Mutating a nanobody against an AsnC family regulator

The surface covered by this nanobody consists of one side of a helix, the exposed edge of a neighbouring strand and the loop between them, with the N-terminus and a second loop at the rim. It belongs to an AsnC family transcriptional regulator from Nitrososphaerota. All structures and binding outcomes here are computer predictions, not measurements.

Target sequence: MPKAYILINTEPDVEEEFIEEVNKLDGIVEVASVYGRYDFVVIVKSDTMEKVKDIITWKIRRIRSVKSTITLIGV

Starting nanobody: QVQLQESGGGLVQAGGSLRLSCAASGSIVSLYPVTWYRQAPGKQREWVATMYPSGNAQYASSVEGRFTLSRDNAKNTVYLQMNSLKPEDTAVYYCNLRDYDGGYWGQGTQVTVSS

On the target, the helix presents E16, I19, E20, N23 and K24, the connecting loop runs from L25 to I28, and the strand continues through V29, E30 and V31. M1, K45 and D47 lie at the rim. Each mutant of the nanobody is made from the best design so far, called the baseline, and compared with it.

The first mutant combines Y52L in CDR2 with Y100M in CDR3. Y52 hydrogen-bonds to target N23 and lies against I28 through V31, while Y100 rests on target M1, V29 and K45. With these mutations, the nanobody is predicted to rank far below the baseline. No reliable bound structure emerges. Losing two broad aromatic contacts may be too costly, though their effects cannot be separated.

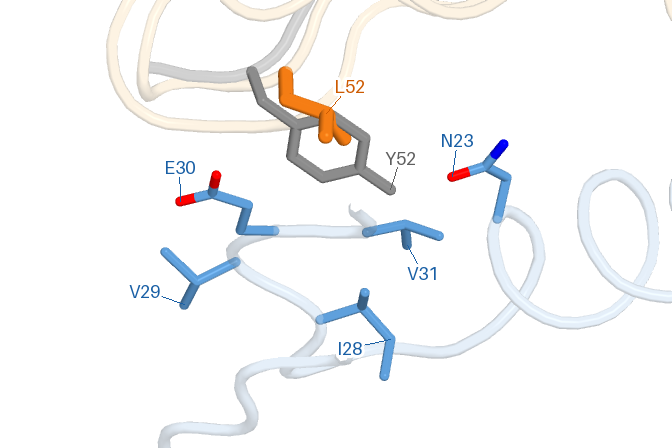
Y52L is shown with the old side chain in gray, the new one in orange, and target N23 and I28 through V31 in blue. Each close-up shows one of several predicted models, with close polar atoms joined by dashes; the discussion ignores those that don't recur across predictions.

Next, Y52L is paired with P33R in CDR1, where the proline only grazes target I28 and V29. I'd call this pair a heavy loser in predicted binding. Again the nanobody cannot be placed with confidence. Suspicion falls on the shared leucine, whose side chain cannot form a hydrogen bond.

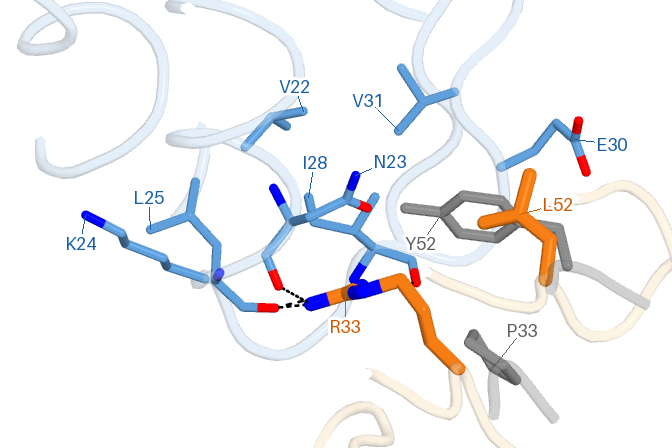
Y52L and P33R are shown near target V22 through L25, I28, E30 and V31.

P53A replaces a CDR2 proline that lightly brushes target V29. In this mutant, predicted affinity rises above the baseline, and P53A is carried forward. The alanine has no lasting contact, but its surroundings shift. Binder Q58 gains a hydrogen bond to target S33, binder T50 settles against target N23, and framework W47 trades target N23 and K24 for E16, while binder Y52 leaves target V29. Removing the proline's backbone constraint may let the nanobody seat itself better.

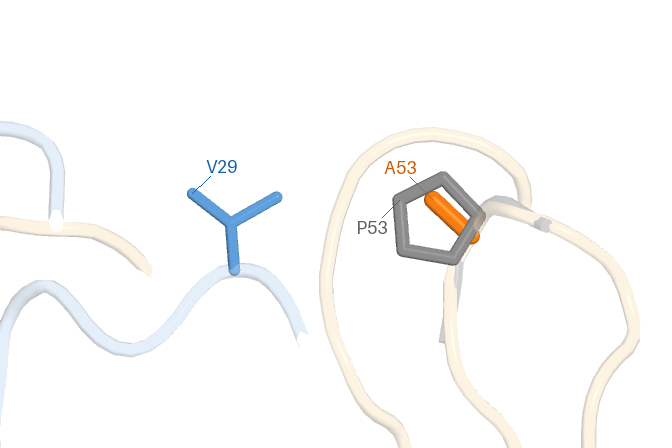
P53A is shown beside target V29.

On this baseline, Y52L is combined with Q58H, also in CDR2. Y52 bonds to target N23 and touches E30 and V31; Q58 touches target I19 and bonds to S33 and the V31 backbone. What the pair does, basically, is sharply reduce predicted binding. There is no dependable complex to inspect. Leucine has now fared badly with three different partners, which implicates it without isolating it.

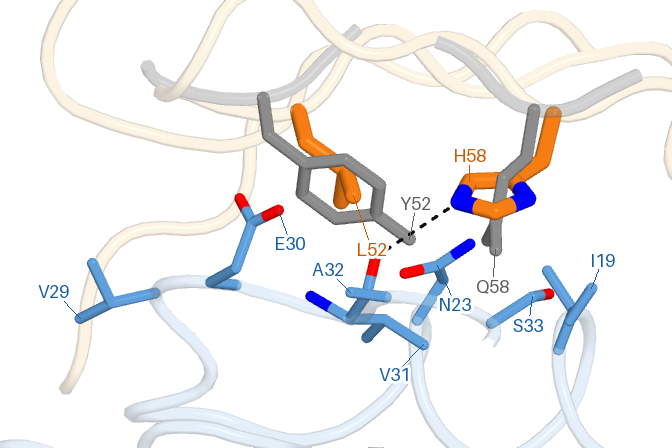
Y52L and Q58H are shown with target I19, N23 and V29 through S33.

Another mutant joins P33R to A57T in CDR2. P33 skims target I28 and V29, and A57 has no regular partner. With these mutations, the nanobody is expected to rank above the baseline, and both are kept. R33 hydrogen-bonds to the target's N23 side chain and to the backbone of N23, L25 and I28, although binder Q58 loses its bond to target S33. T57 stays out of contact. Arginine can donate to several backbone carbonyls at the end of a helix, making it the likelier contributor, but the two mutations are not tested apart.

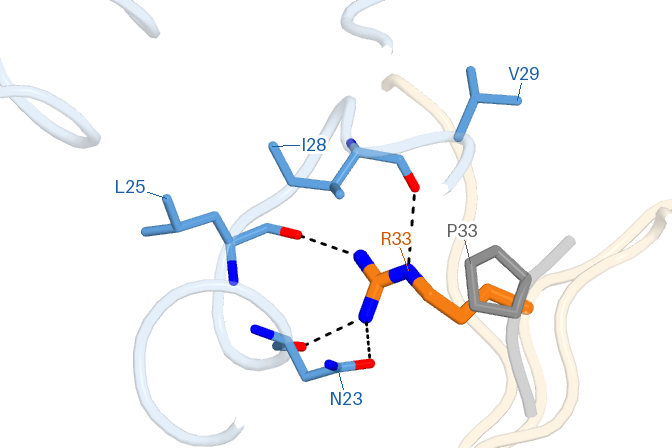
P33R is shown with target N23, L25, I28 and V29.

S54G and G103S alter a CDR2 serine that hydrogen-bonds to target E30 and a CDR3 glycine at the fringe of target D26. I'd call the combination a loser for modelled binding, by a wide margin. G54 scarcely reaches E30, and S103 holds no contact. Binder Y52 and Q58 gain packing on target V29 and V31, respectively, but apparently too little to compensate.

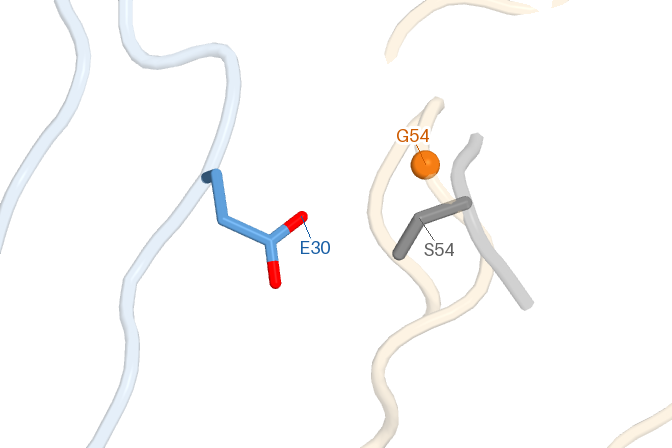
S54G is shown next to target E30.

S54G alone removes the same hydroxyl from beside target E30. Computed affinity decreases relative to the baseline, though less than for the double mutant. The bond to E30 disappears, and a new one from binder N56 to the target's V31 backbone does not make up for it. Serine probably serves as a donor to the carboxylate, and glycine may also loosen the loop. The comparison suggests that G103S adds a cost of its own.

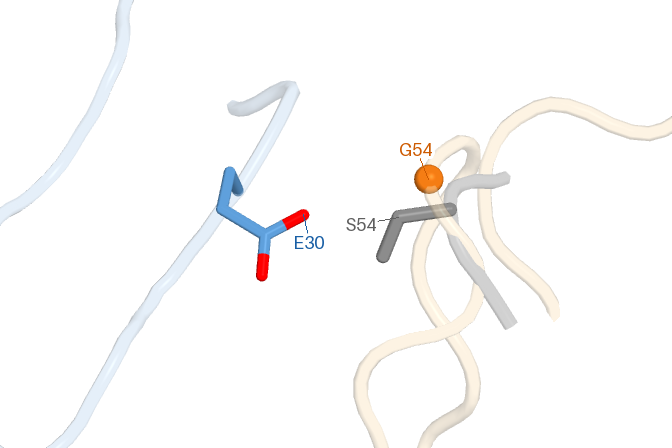
The single mutation S54G is shown with target E30.

In CDR3, D99N and Y100R come together. D99 makes a backbone-to-backbone hydrogen bond with target G27, and Y100 lies on target M1 and D47. Their net effect is to reduce predicted binding. R100 forms a salt bridge with D47, but N99 only brushes target D26 and G27, and binder T50 loses its bond to target N23. An exposed ion pair competes with water and may not repay these losses.

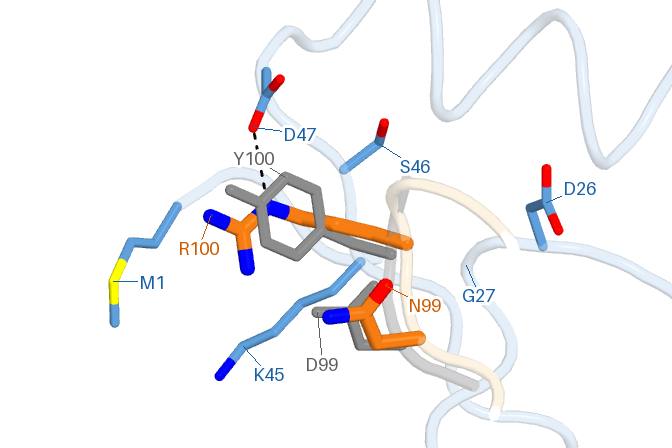
D99N and Y100R are shown with target M1, D26, G27 and K45 through D47.

R33P with T57K restores the original proline in place of the arginine bonded to target N23, L25 and I28, and changes a threonine with no steady contact. The nanobody is predicted to rank below the baseline. P33 rests against target V29, K57 finds no partner, and binder N56 gains a bond to the target's V31 backbone. Proline cannot donate hydrogen bonds, so the missing arginine network is the probable cause.

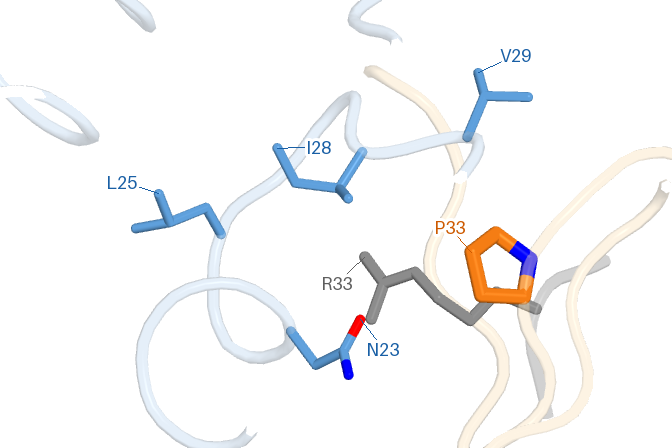
R33P is shown among target N23, L25, I28 and V29.

R33S replaces the same arginine, accompanied in CDR1 by T35S, where the threonine just reaches target N23. I'd call this mutant a severe loser in computed binding. S33 makes only glancing contact with target I28 and V29, and S35 makes none that persists. Serine is polar but seems too short to reach the groups that arginine engages.

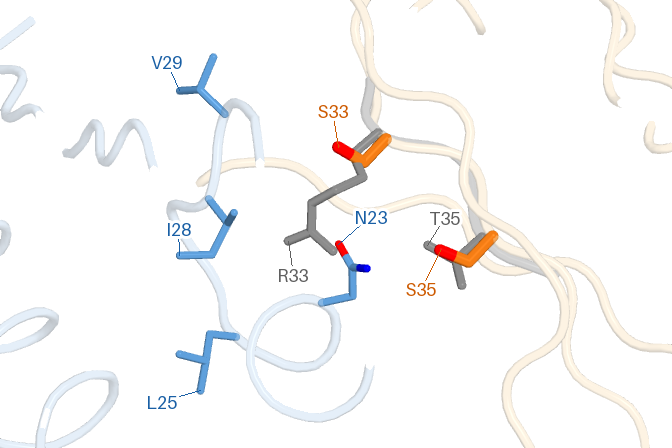
R33S and T35S are shown with target N23, L25, I28 and V29.

Y100R returns with G102P in CDR3. The tyrosine covers target M1 and D47, and the glycine grazes target D26. For this mutant, predicted affinity falls relative to the baseline. R100 keeps contact with M1 and forms a salt bridge to D47, while P102 still grazes D26. These contacts do not explain the decline, although both mutants carrying R100 are consistent with a preference for the aromatic ring.

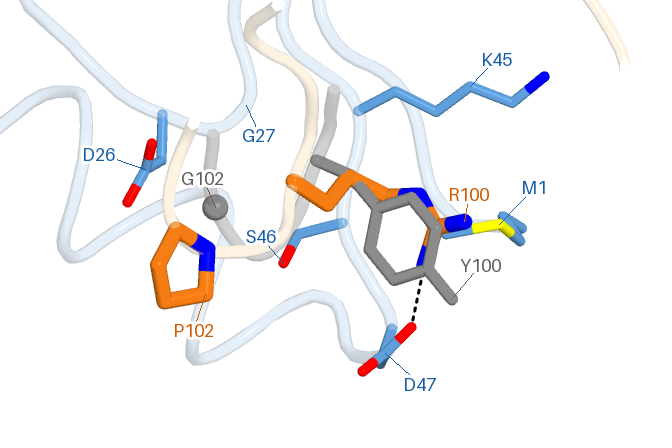
Y100R and G102P are shown near target M1, D26, G27 and K45 through D47.

N56T and G102M change a CDR2 asparagine bonded to target E30 and the glycine beside target D26. What they do, in essence, is weaken modelled binding. T56 preserves the E30 bond, M102 has no stable contact, and the backbone bond to target G27 passes from binder D99 to Y100. That shift hints that replacing the glycine disturbs CDR3, but a cost from the branched threonine is also possible.

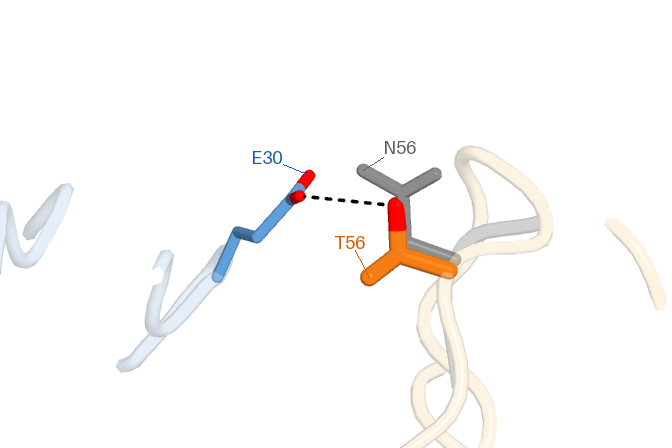
N56T is shown beside target E30.

Y52W and G102R enlarge both the tyrosine that bonds to target N23 and touches E30 and V31, and the glycine near target D26. With this pair, the nanobody is expected to rank below the baseline. W52 spreads over target I28 through V31 without the N23 bond, and R102 hardly engages D26. Binder N56 gains a bond to the target's V31 backbone, and target G27 again switches from binder D99 to Y100. Either the lost polar contact or the CDR3 shift could outweigh the extra packing.

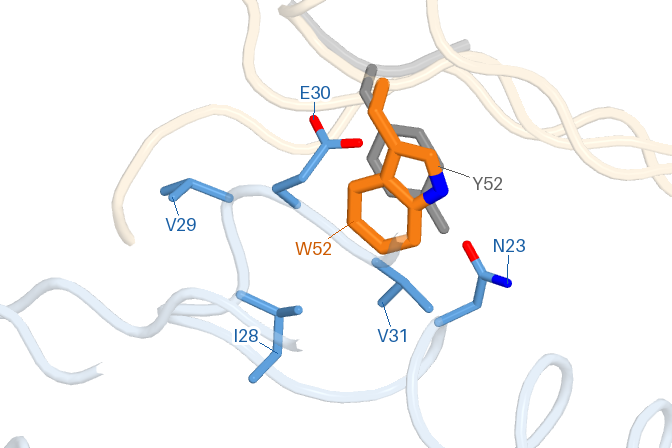
Y52W is shown with target N23 and I28 through V31.

Y52N and D99N put amides in place of that tyrosine and of the aspartate whose backbone pairs with target G27. I'd call this a winner for predicted binding, and both mutations enter the baseline. N52 touches target E30 and hydrogen-bonds to the V31 backbone, while N99 retains the G27 bond. Binder Y32 now lies against target G27, I28 and V29, and binder R33 gives up its packing on target N23 and its bonds to the N23 and L25 backbone. A small amide can bond to a strand edge as leucine cannot, and may let CDR1 move closer. Removing a negative charge near target D26 could also help.

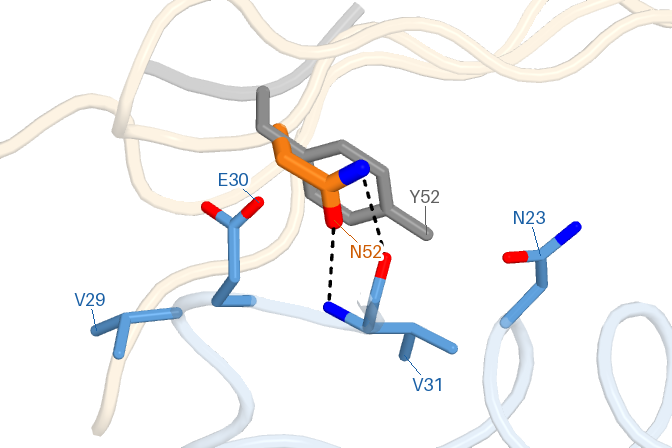
Y52N is shown with target N23, V29, E30 and V31.

R33S is now combined with G102D. In this baseline R33 bonds to target N23 and lies along I28, V29 and V31, while G102 skims target D26. Predicted affinity drops far below the baseline, and no trustworthy binding arrangement is found. The result agrees with the earlier S33 mutant, though repulsion between the new aspartate and target D26 may contribute.

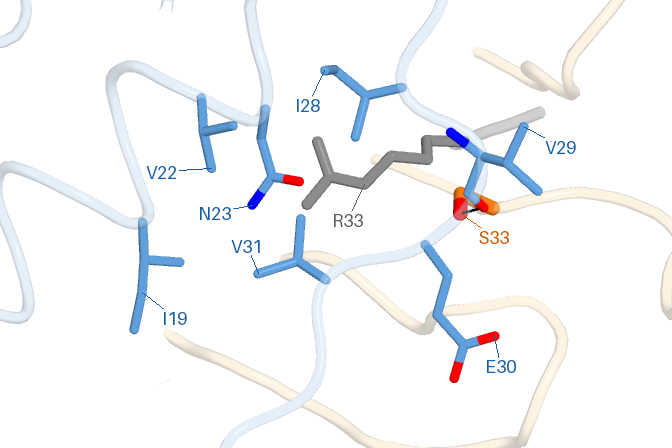
R33S is shown with target I19, V22, N23 and I28 through V31.

Y32R and D101K add positive charge to CDR1 and CDR3. Y32 contacts target G27, I28, V29 and K45 and bonds to the K45 backbone; D101 only brushes target D26. The overall effect is to reduce expected binding greatly. R32 has no steady contact, K101 forms no salt bridge with D26, and binder R33 leaves target V31, although binder R98 gains a bond to the target's N23 backbone. Loss of the well-seated tyrosine is the most plausible explanation.

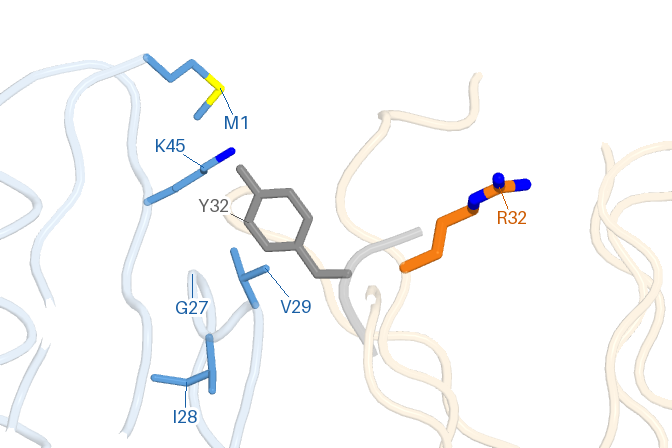
Y32R is shown with target M1, G27, I28, V29 and K45.

The best design therefore carries P33R, Y52N, P53A, A57T and D99N. It is predicted to bind far better than the starting nanobody, and its interface is modelled with confidence.

Final nanobody: QVQLQESGGGLVQAGGSLRLSCAASGSIVSLYRVTWYRQAPGKQREWVATMNASGNTQYASSVEGRFTLSRDNAKNTVYLQMNSLKPEDTAVYYCNLRNYDGGYWGQGTQVTVSS

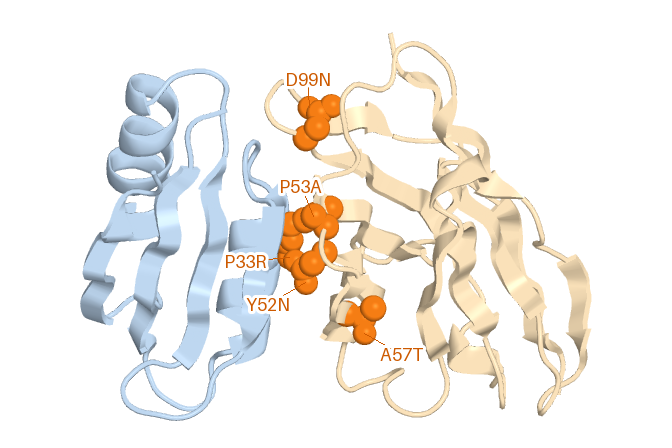
The final complex is shown with the target in pale blue, the nanobody in pale orange and the side chains that differ from the start as orange spheres.

For this target, the predictions favor small, mostly polar CDR2 residues along the exposed strand. Binder N52 and Q58 bond to the target's V31 backbone, binder S54 and N56 bond to target E30, and binder A53 pairs its backbone with that of target V29. In CDR1 they favor a long arginine at position 33, spanning target N23 and the strand, and a tyrosine at 32 over target G27 through V29 and K45. On the target's helix, E16, I19 and E20 take the aromatic ring of binder W47, while N23 and E16 take hydrogen bonds from binder T50 and S61, respectively. In CDR3, R98 forms a salt bridge with target D26, N99 holds the backbone of target G27, and Y100 covers target M1 and D47. Binder W47, T50, S61 and R98 are never mutated, so their roles rest on modelled contacts alone.

The predictions disfavor glycine at binder position 54 and, on the evidence of paired mutations, leucine or tryptophan at 52, serine or proline at 33, arginine at 32 or 100, and replacement of the glycines at 102 and 103. Although this surface carries several acidic residues, added positive charge is not enough: the favored designs combine well-placed hydrogen bonds, many to the target's backbone, with aromatic packing around them.